# Substitutions in a minibinder against NikR

The target is the CopG family transcriptional regulator NikR from Thermoproteaceae.

Target sequence: MGRVRRVSLAIDEDLLKAIDEAMVRVGEVNRSRFINTLISNAIAEQAAGAGGRVFSLVIVMYDHEFGDTEKYVTDIQHEFRDVIRVVTHTHVTDRDCIEVIHAMGDYERIQELTKRLTAIRRGIKYIKVTNIPIPTVS

Starting minibinder: GRRPYLYVVLEEPGKGVVEVKFYRRPDDPEYEELKREAFEVARQVARLLGWENARLEFKPVEEER

The two are predicted to dock like this:
């Protein structure tokens, strides 16, 4: 079984040090396994953009008292309810909310959702999107 | 009506609130499944926070025609 092939790569020395430090933090002792996992995750993100279905976590932190920010966040979530399953809402300070949007559907539809949220500039303190491709059965 | 149709609320007195929102109406075929998902997500978050006495409430907020 040729599941693994050996290759030679030139890697920046500072990057190798960063890799070793990251391995210690997570308790991984096998550098090749750690690097393969990093590459697999990066390729999976690219595959999620290939027009398939994804499950996405969209994390938004916003000031709920700044202008109409909360209204815009809520209106957008309502508009995209076709792909939103649930939204977790947590108050982290008197003004700051974190919402985790659990979305599932076509990549392009969810990309529209995240673009609409990003377009809210003032009042949005943080946004991160993580896509996980969903296998399809034909 | 630009509001969720239901909140699943877990509140631990003295510590805080976990709210899970969903935007499907009760006549949606997925409503009961999403309600279960919202409950499980809220409980998982409360568990991660170490909340042992959280109280559960379902709050329907609005209905649109």
């Amino acid at each position: 079984m040729g599941r693994v092939r050996r290759v030679s790569l030139a890697i920046d020395e500072d990057l190798l040090k960063a890799i070793d430090e990251a391995m210690v933090r997570v308790g991984e002792v096998n550098r090749s396994r750690f690097i393969n996992t990093l590459i697999s995750n990066a390729i999976a993100e690219q595959a999620a953009g290939a027009g398939g279905r994804v499950f996405s976590l969209v994390i938004v932190m916003y000031d709920h008292e700044f202008g109409d920010t909360e209204k815009y966040v809520t209106d957008i979530q309502h508009e995209f309810r076709d792909v939103i399953r649930v939204v977790t809402h947590t108050h982290v300070t008197d003004r700051d909310c974190i919402e985790v949007i659990h979305a599932m559907g076509d990549y392009e539809r969810i990309q529209e959702l995240t673009k609409r949220l990003t377009a809210i500039r003032r009042g949005i303190k943080y946004i991160k999107v993580t896509n996980i491709p969903i296998p399809t059965v034909s | 009506g630009r509001r969720p149709y239901l909140y699943v609320v877990l509140e631990e007195p003295g510590k805080g609130v976990v709210e899970v929102k969903f935007y499907r109406r009760p006549d949606d075929p997925e409503y009961e499944e999403l309600k279960r998902e919202a409950f499980e997500v809220a409980r998982q978050v409360a568990r991660l926070l170490g909340w042992e006495n959280a109280r559960l409430e379902f709050k329907p907020v609005e209905e649109e025609r």

All structures and binding effects here are computed predictions, not measurements.

## 1. E30P

In short, E30P is a setback for predicted binding. Glu30, in the binder's first helix, forms a salt bridge with target Arg85, and with proline there the binder cannot be placed reliably on the target. Proline removes the negative charge and can also distort a helix, so either effect could be responsible. The starting sequence remains the working design.

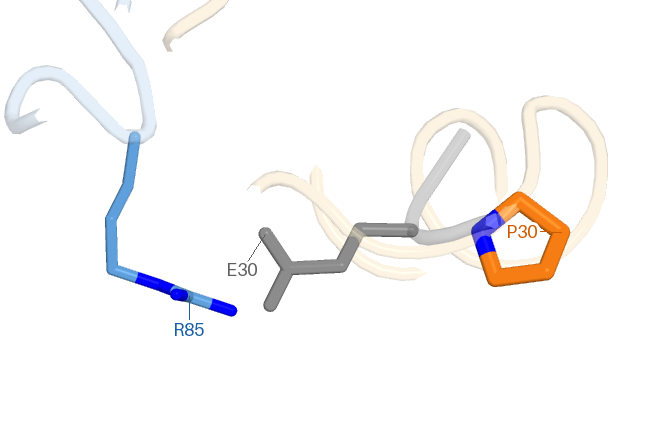
E30P overlaid on the earlier pose near target Arg85, with the old side chain in gray, the new one in orange and the target in blue. The close-ups each come from a single predicted structure, whose polar contacts are dashed; some don't hold up in repeat predictions, and the text doesn't count them.

## 2. G1L/R2K/Y23S

The effect of G1L/R2K/Y23S, judged against the working design, is a reduction in predicted binding. Binder Gly1 has no lasting contact, and Arg2 rests against target Asp75. The binder's loop residue Tyr23 does more, hydrogen bonding to target Gln77 and lying against Gln77, His78 and Arg81.

The variant has no dependable binding mode and is dropped. Serine is too small to cover the same surface as tyrosine, which makes Y23S the likeliest cause, though it is not tested alone.

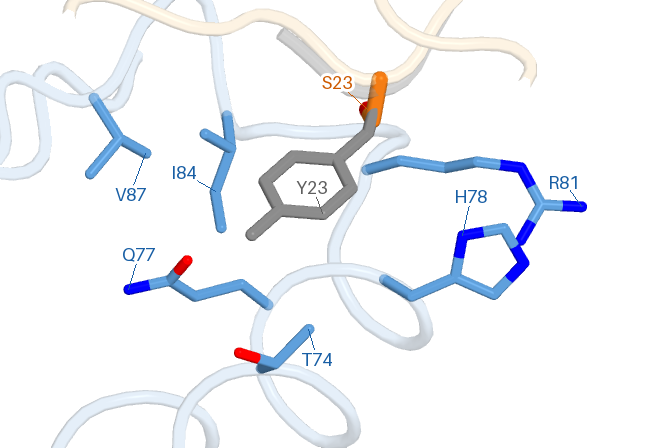
Y23S, with target residues including Gln77, His78 and Arg81.

## 3. E30R/L34A

When E30R/L34A is applied, contact with the target should weaken. Both binder positions face target Arg85: Glu30 pairs with its charge, and Leu34 sits against its side chain. The substitutions put a positive charge near that arginine and remove much of its nonpolar support. Either could explain why no convincing complex emerges, and neither is kept.

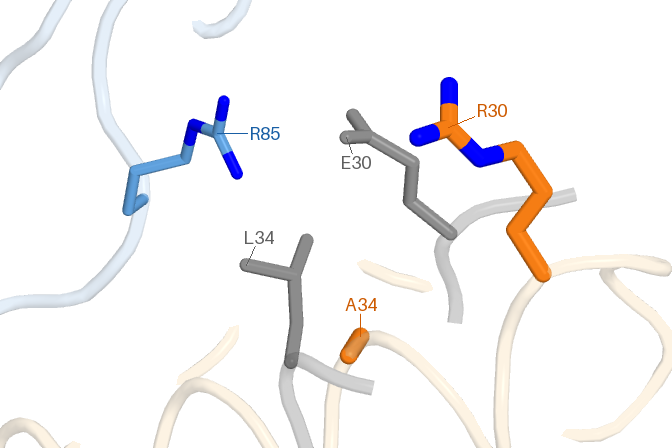
E30R and L34A beside target Arg85.

## 4. K21T

K21T is predicted to be unfavorable for binding. Lys21, on the binder's second strand, pairs its backbone with target Val87 and leans on that residue, while also forming a hydrogen bond to target Gln77 and a salt bridge to Glu99. Threonine suits a strand but lacks lysine's reach and charge, which probably explains why the binder's placement becomes uncertain. The working design is unchanged.

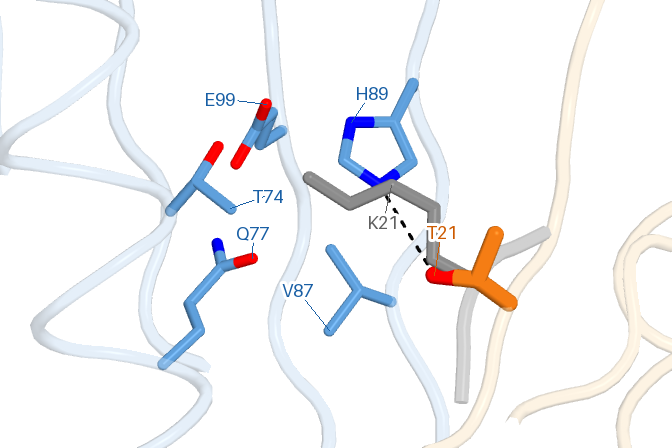
K21T, with target residues including Gln77, Val87 and Glu99.

## 5. R3F/E19Y/K21R

R3F/E19Y/K21R renders the binder more potent in its predicted binding. On the binder's first strand, Arg3 only grazes target Thr74 and His78, whereas Phe3 settles against His78. Binder Tyr19 keeps the backbone hydrogen bond that Glu19 makes to target His89 and adds packing against it. Binder Arg21 preserves the lysine's interactions with target Gln77, Val87 and Glu99, and the unchanged Tyr23 picks up contact with target Ile84.

Aromatic rings offer broad surfaces for histidines to rest on, a plausible source of the gain, but no single substitution can take the credit. All three enter the working design.

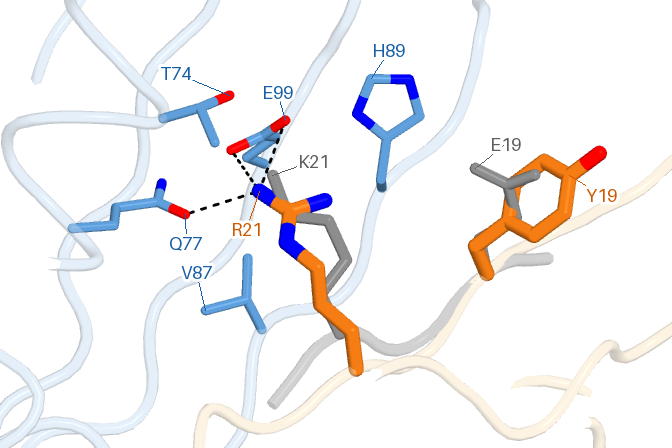
E19Y and K21R, with target residues including Gln77, Val87, His89 and Glu99.

## 6. L6G/R55K

With L6G/R55K adopted, the target is expected to be held more tightly. Position 6 lies on the binder's first strand and position 55 on its third, and neither engages the target consistently before or after the change. The contacts do not explain this gain. Both substitutions are carried forward.

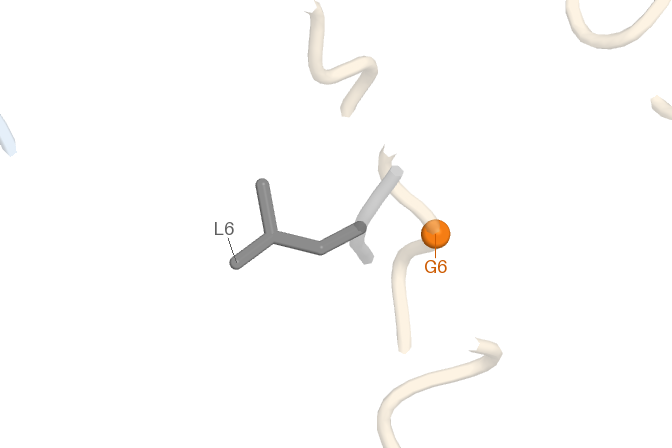
L6G in the binder, with no target residue near enough to be drawn.

## 7. P4Y

The verdict on P4Y is a large improvement in predicted binding. Pro4, on the binder's first strand, has no stable contact with the target. Tyr4 makes a backbone hydrogen bond to target His78, lies against His78 and Arg81, and hydrogen bonds to Arg81. Elsewhere, binder Phe3 now reaches target Thr74, and binder Arg65 gains a hydrogen bond to Thr74 and a salt bridge to target Asp75.

Replacing proline frees a backbone NH and relaxes the local geometry, while tyrosine supplies a ring with a polar tip. Together these probably seat this end of the binder against the target helix. P4Y joins the working design.

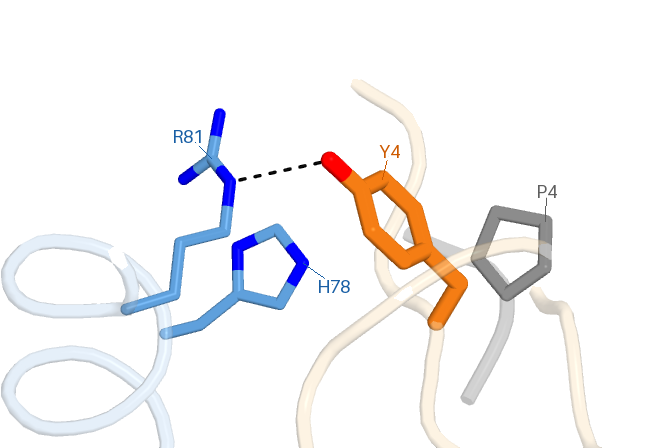
P4Y beside target His78 and Arg81.

## 8. F3S/Y23N

Relative to the working design, F3S/Y23N brings a large reduction in computed binding. Binder Ser3 only brushes target His78, where phenylalanine covers both Thr74 and His78. Binder Asn23 hydrogen bonds to His78 and still meets target Arg81, but gives up tyrosine's interactions with Gln77.

Binder Tyr4, although unchanged, loses its hydrogen bonds and its packing against His78. This suggests that the rings around the target helix support one another. The variant is discarded.

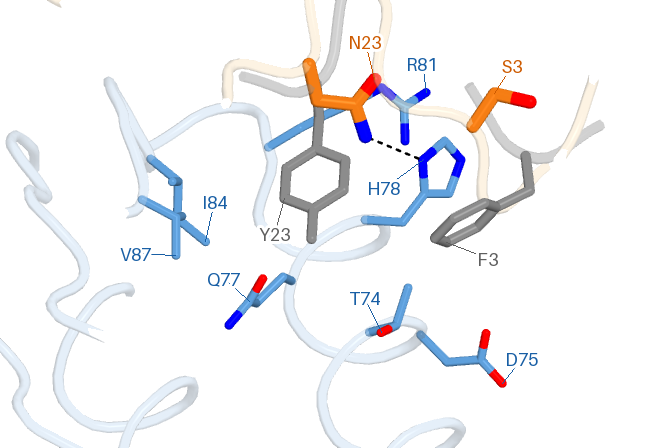
F3S and Y23N, with target residues including Thr74, Gln77, His78 and Arg81.

## 9. Y4F/E33M/V41A

Once Y4F/E33M/V41A is introduced, the modelled grip on the target weakens sharply. Binder Phe4 keeps none of tyrosine's steady contacts, and the links from binder Phe3 to target Thr74 and from binder Arg65 to Thr74 and Asp75 disappear. In the binder helix, Met33 gives up a salt bridge with target Arg85, while position 41 stays marginal. Binder Arg24 gains a hydrogen bond to the backbone of target Asp82 but comes close to the like charge of Arg85.

The missing tyrosine hydroxyl and the missing acid are both reasonable suspects. None of these substitutions is retained.

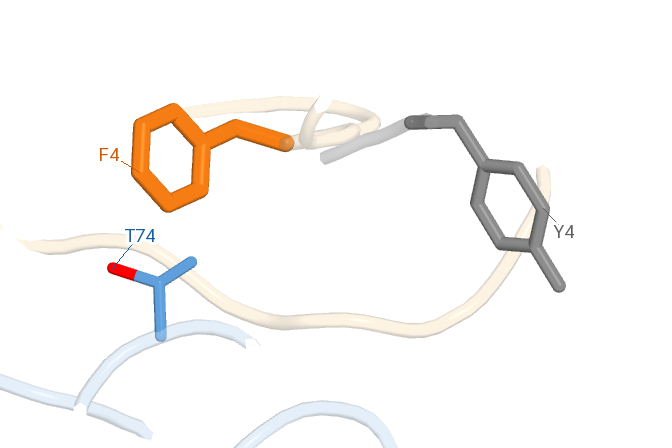
Y4F, with the old binder overlaid on the new pose and target Thr74 drawn.

## 10. F3R

F3R is strongly unfavorable for predicted binding. The restored binder arginine forms a salt bridge with target Asp75 and still contacts His78, but no longer covers Thr74. Next door, binder Tyr4 loses its packing against target His78 and Arg81, along with its hydrogen bond to Arg81.

This single substitution shows that Phe3 matters in the working design, probably because it helps position Tyr4. A new salt bridge need not repay what is disturbed around it, and Phe3 stays.

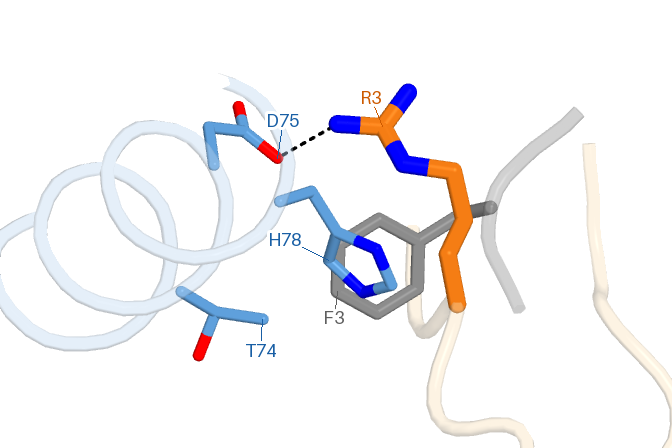
F3R near target Thr74, Asp75 and His78.

## 11. Y4H/R21L/F22I

Y4H/R21L/F22I leaves the binder with a far lower predicted affinity. Binder His4 fails to maintain tyrosine's contacts with target His78 and Arg81. Binder Leu21 retains the backbone pairing with target Val87, but its nonpolar side chain cannot bond to Gln77 or Glu99. Binder position 22 touches the target only lightly with either residue.

Binder Arg2 finds new partners in target Tyr62, Glu70 and Glu99, while binder Phe3, Tyr23 and Arg65 each lose contact elsewhere. The damage cannot be assigned to one substitution, and the set is rejected.

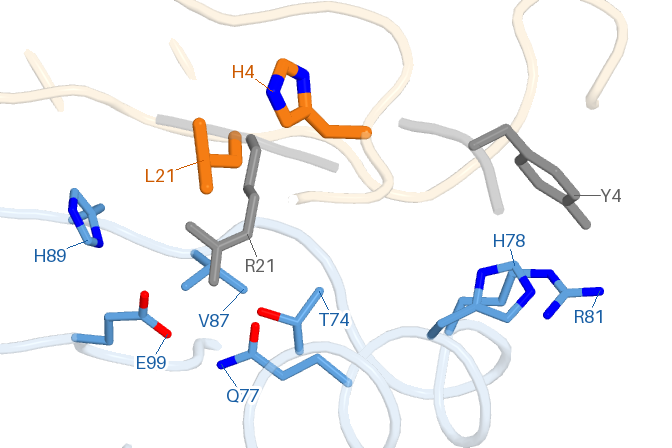
Y4H and R21L, with target residues including Gln77, His78, Arg81, Val87 and Glu99.

## 12. A38L

Should A38L be adopted, the target is predicted to be held much more weakly. Ala38, in the binder helix, just skims target Val86, and with leucine there no trustworthy arrangement of the complex is found. A light contact can look like room to grow, but the larger side chain probably crowds the interface or the binder's own core. Ala38 is kept.

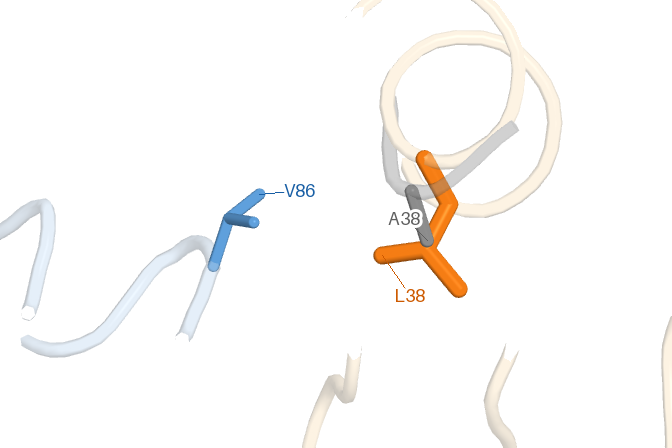
A38L beside target Val86.

## 13. F22I

F22I amounts to a major setback for modelled binding. Phe22, on the binder's second strand, has only glancing contact with target Arg85 and Val86, and isoleucine has none that lasts. Binder Phe3 gains contacts with target Asp75 and His78, and binder Arg21 with target His89, but Tyr4 in the binder loses its hydrogen bonds and its packing against His78.

These indirect changes suggest that Phe22 helps set the binder's shape or angle of approach. It stays in the working design.

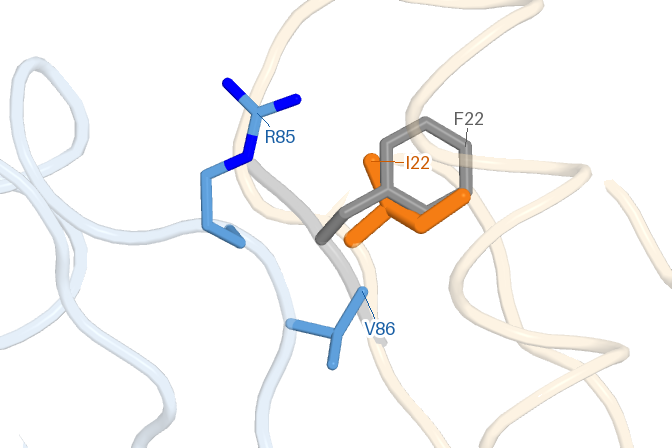
F22I near target Arg85 and Val86.

## 14. F3N/Y23F/L34A

The effect of F3N/Y23F/L34A on predicted binding is a steep drop from the working design. Binder Asn3 hydrogen bonds to target Asp75 and still meets His78. Binder Phe23 lies against target Gln77, His78, Arg81 and Ile84, but has no hydroxyl to bond with Gln77. Binder Ala34 loses leucine's contact with target Arg85, although binder Glu37 now rests against that arginine.

Binder Tyr4 again loses its hydrogen bonds, consistent with a dependence on Phe3, though all three substitutions may contribute. The variant is set aside.

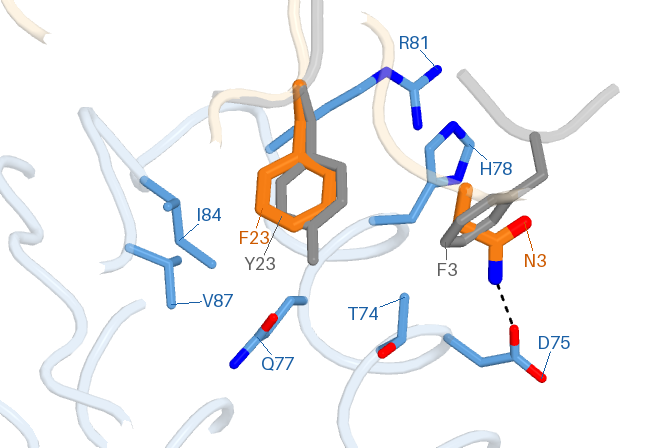
F3N and Y23F, with target residues including Asp75, Gln77, His78, Arg81 and Ile84.

## 15. F3P/Y23F/R24Y

When F3P/Y23F/R24Y is applied, contact with the target is expected to weaken greatly. Binder Pro3 reaches target His78 but not Thr74, and binder Phe23 again lacks the bond to target Gln77. In the binder loop, Arg24 donates a hydrogen bond to the backbone of target Arg81, which Tyr24 does not replace.

Binder Tyr4 also loses its hold on His78 and its bond to Arg81. Ring packing at position 23 apparently cannot offset these combined losses, and the working design stands.

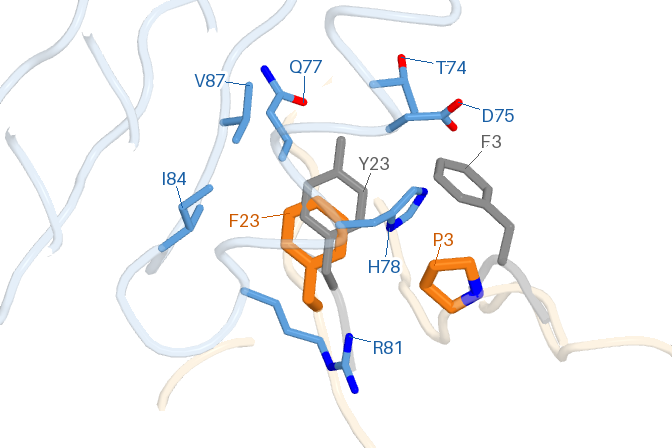
F3P and Y23F, with target residues including Thr74, Gln77, His78 and Arg81.

## 16. V18S/Y19I/Y23K

V18S/Y19I/Y23K is computed to be highly unfavorable for binding. On the binder's second strand, Ser18 replaces a faint contact with hydrogen bonds to target Thr90 and the His89 backbone. Binder Ile19 keeps its backbone pairing with His89 but loses the ring's packing. Binder Lys23 makes only slight contact where tyrosine fits closely, and brings a positive charge toward target Arg81.

Binder Phe22 and Arg24 gain contacts with target Val86 and Ile84, respectively, but binder Phe3 leaves target Thr74 and Tyr4 leaves His78. The lost aromatic contacts seem to outweigh the gains, and nothing is carried forward.

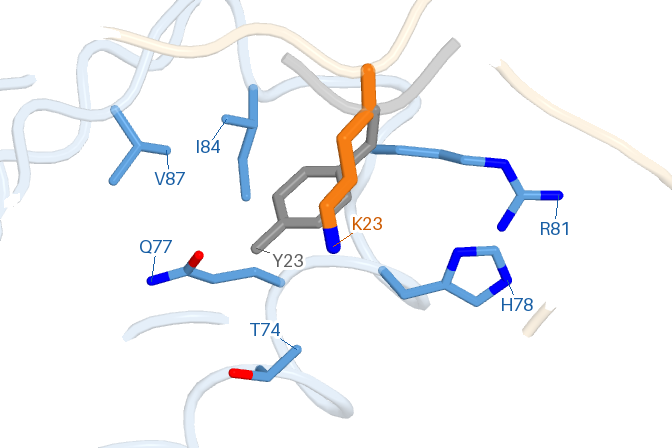
Y23K, with target residues including Thr74, Gln77, His78 and Arg81.

## 17. V20L/E37Q

V20L/E37Q makes for a much less potent binder in the predictions. Binder Val20 sits against target Val86, and binder Glu37 forms a salt bridge with target Arg85. The variant cannot be positioned with any certainty. Leucine may fit the strand pairing poorly, and glutamine removes a charge that complements Arg85, but the two effects are not separated. Neither substitution is kept.

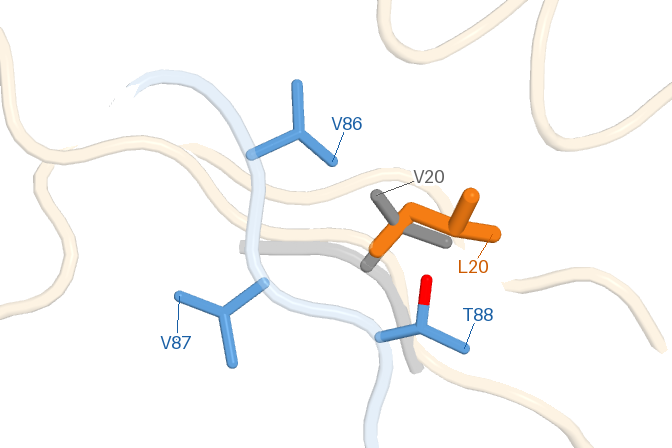
V20L near target Val86, Val87 and Thr88.

## 18. R21M/F22Y/A38L

If R21M/F22Y/A38L is adopted, the expected hold on the target is far weaker. No well-defined complex is obtained. Binder Met21 lacks the charge that arginine offers target Glu99, and Tyr22 adds a hydroxyl at a binder position already sensitive to change. A38L is very damaging alone and could account for the result, so little can be inferred about the other two. The variant is dropped.

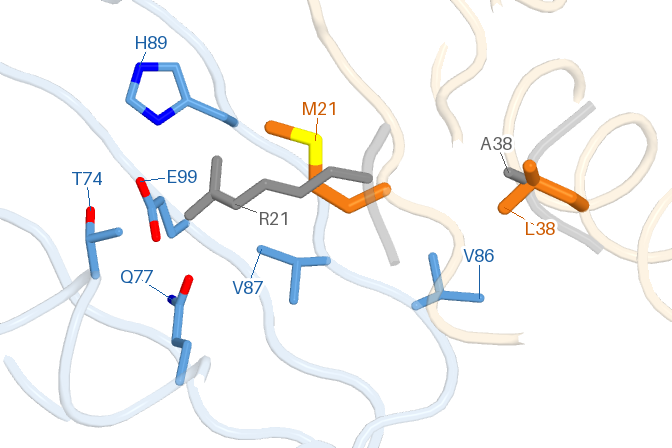
R21M and A38L, with target residues including Gln77, Val86, Val87 and Glu99.

## The resulting design and what the target favors

The best design overall carries R3F/P4Y/L6G/E19Y/K21R/R55K. It is predicted to bind far better than the start, and its interface is modelled with confidence.

Final sequence: GRFYYGYVVLEEPGKGVVYVRFYRRPDDPEYEELKREAFEVARQVARLLGWENAKLEFKPVEEER

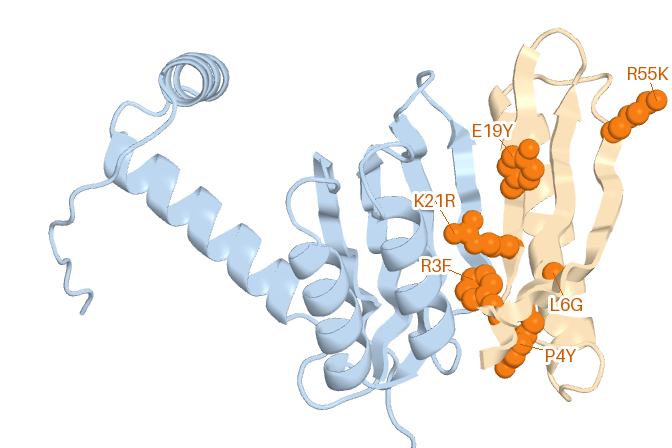
The whole final complex, with the target in pale blue, the binder in pale orange and side chains that differ from the start as orange spheres.

The predictions favor an aromatic cluster against target Thr74, Gln77, His78 and Arg81, made of binder Phe3, Tyr4 and Tyr23. Single substitutions support Phe3 and Tyr4, while the evidence for Tyr23 comes from combined changes. Both tyrosines contribute hydrogen bonds as well as packing. Around them, binder Arg24 bonds to the backbone of target Arg81, and binder Arg65 engages target Thr74 and Asp75.

Along the target strand, the favored binder pairs its backbone with His89 and Val87 through positions 19 and 21. It has an aromatic ring at 19, a compact valine at 20 against target Val86, and a long, positive side chain at 21 that reaches target Gln77 and Glu99. Target Arg85 is best met by an acidic helix face, with binder Glu30, Glu33 and Glu37 surrounding the nonpolar Leu34.

The predictions argue against removing those charges, replacing the aromatic cluster or enlarging binder Ala38 to leucine. They also favor keeping binder Phe22 despite its light contact. Above all, they disfavor changes that unseat binder Tyr4, even when new hydrogen bonds or salt bridges appear elsewhere.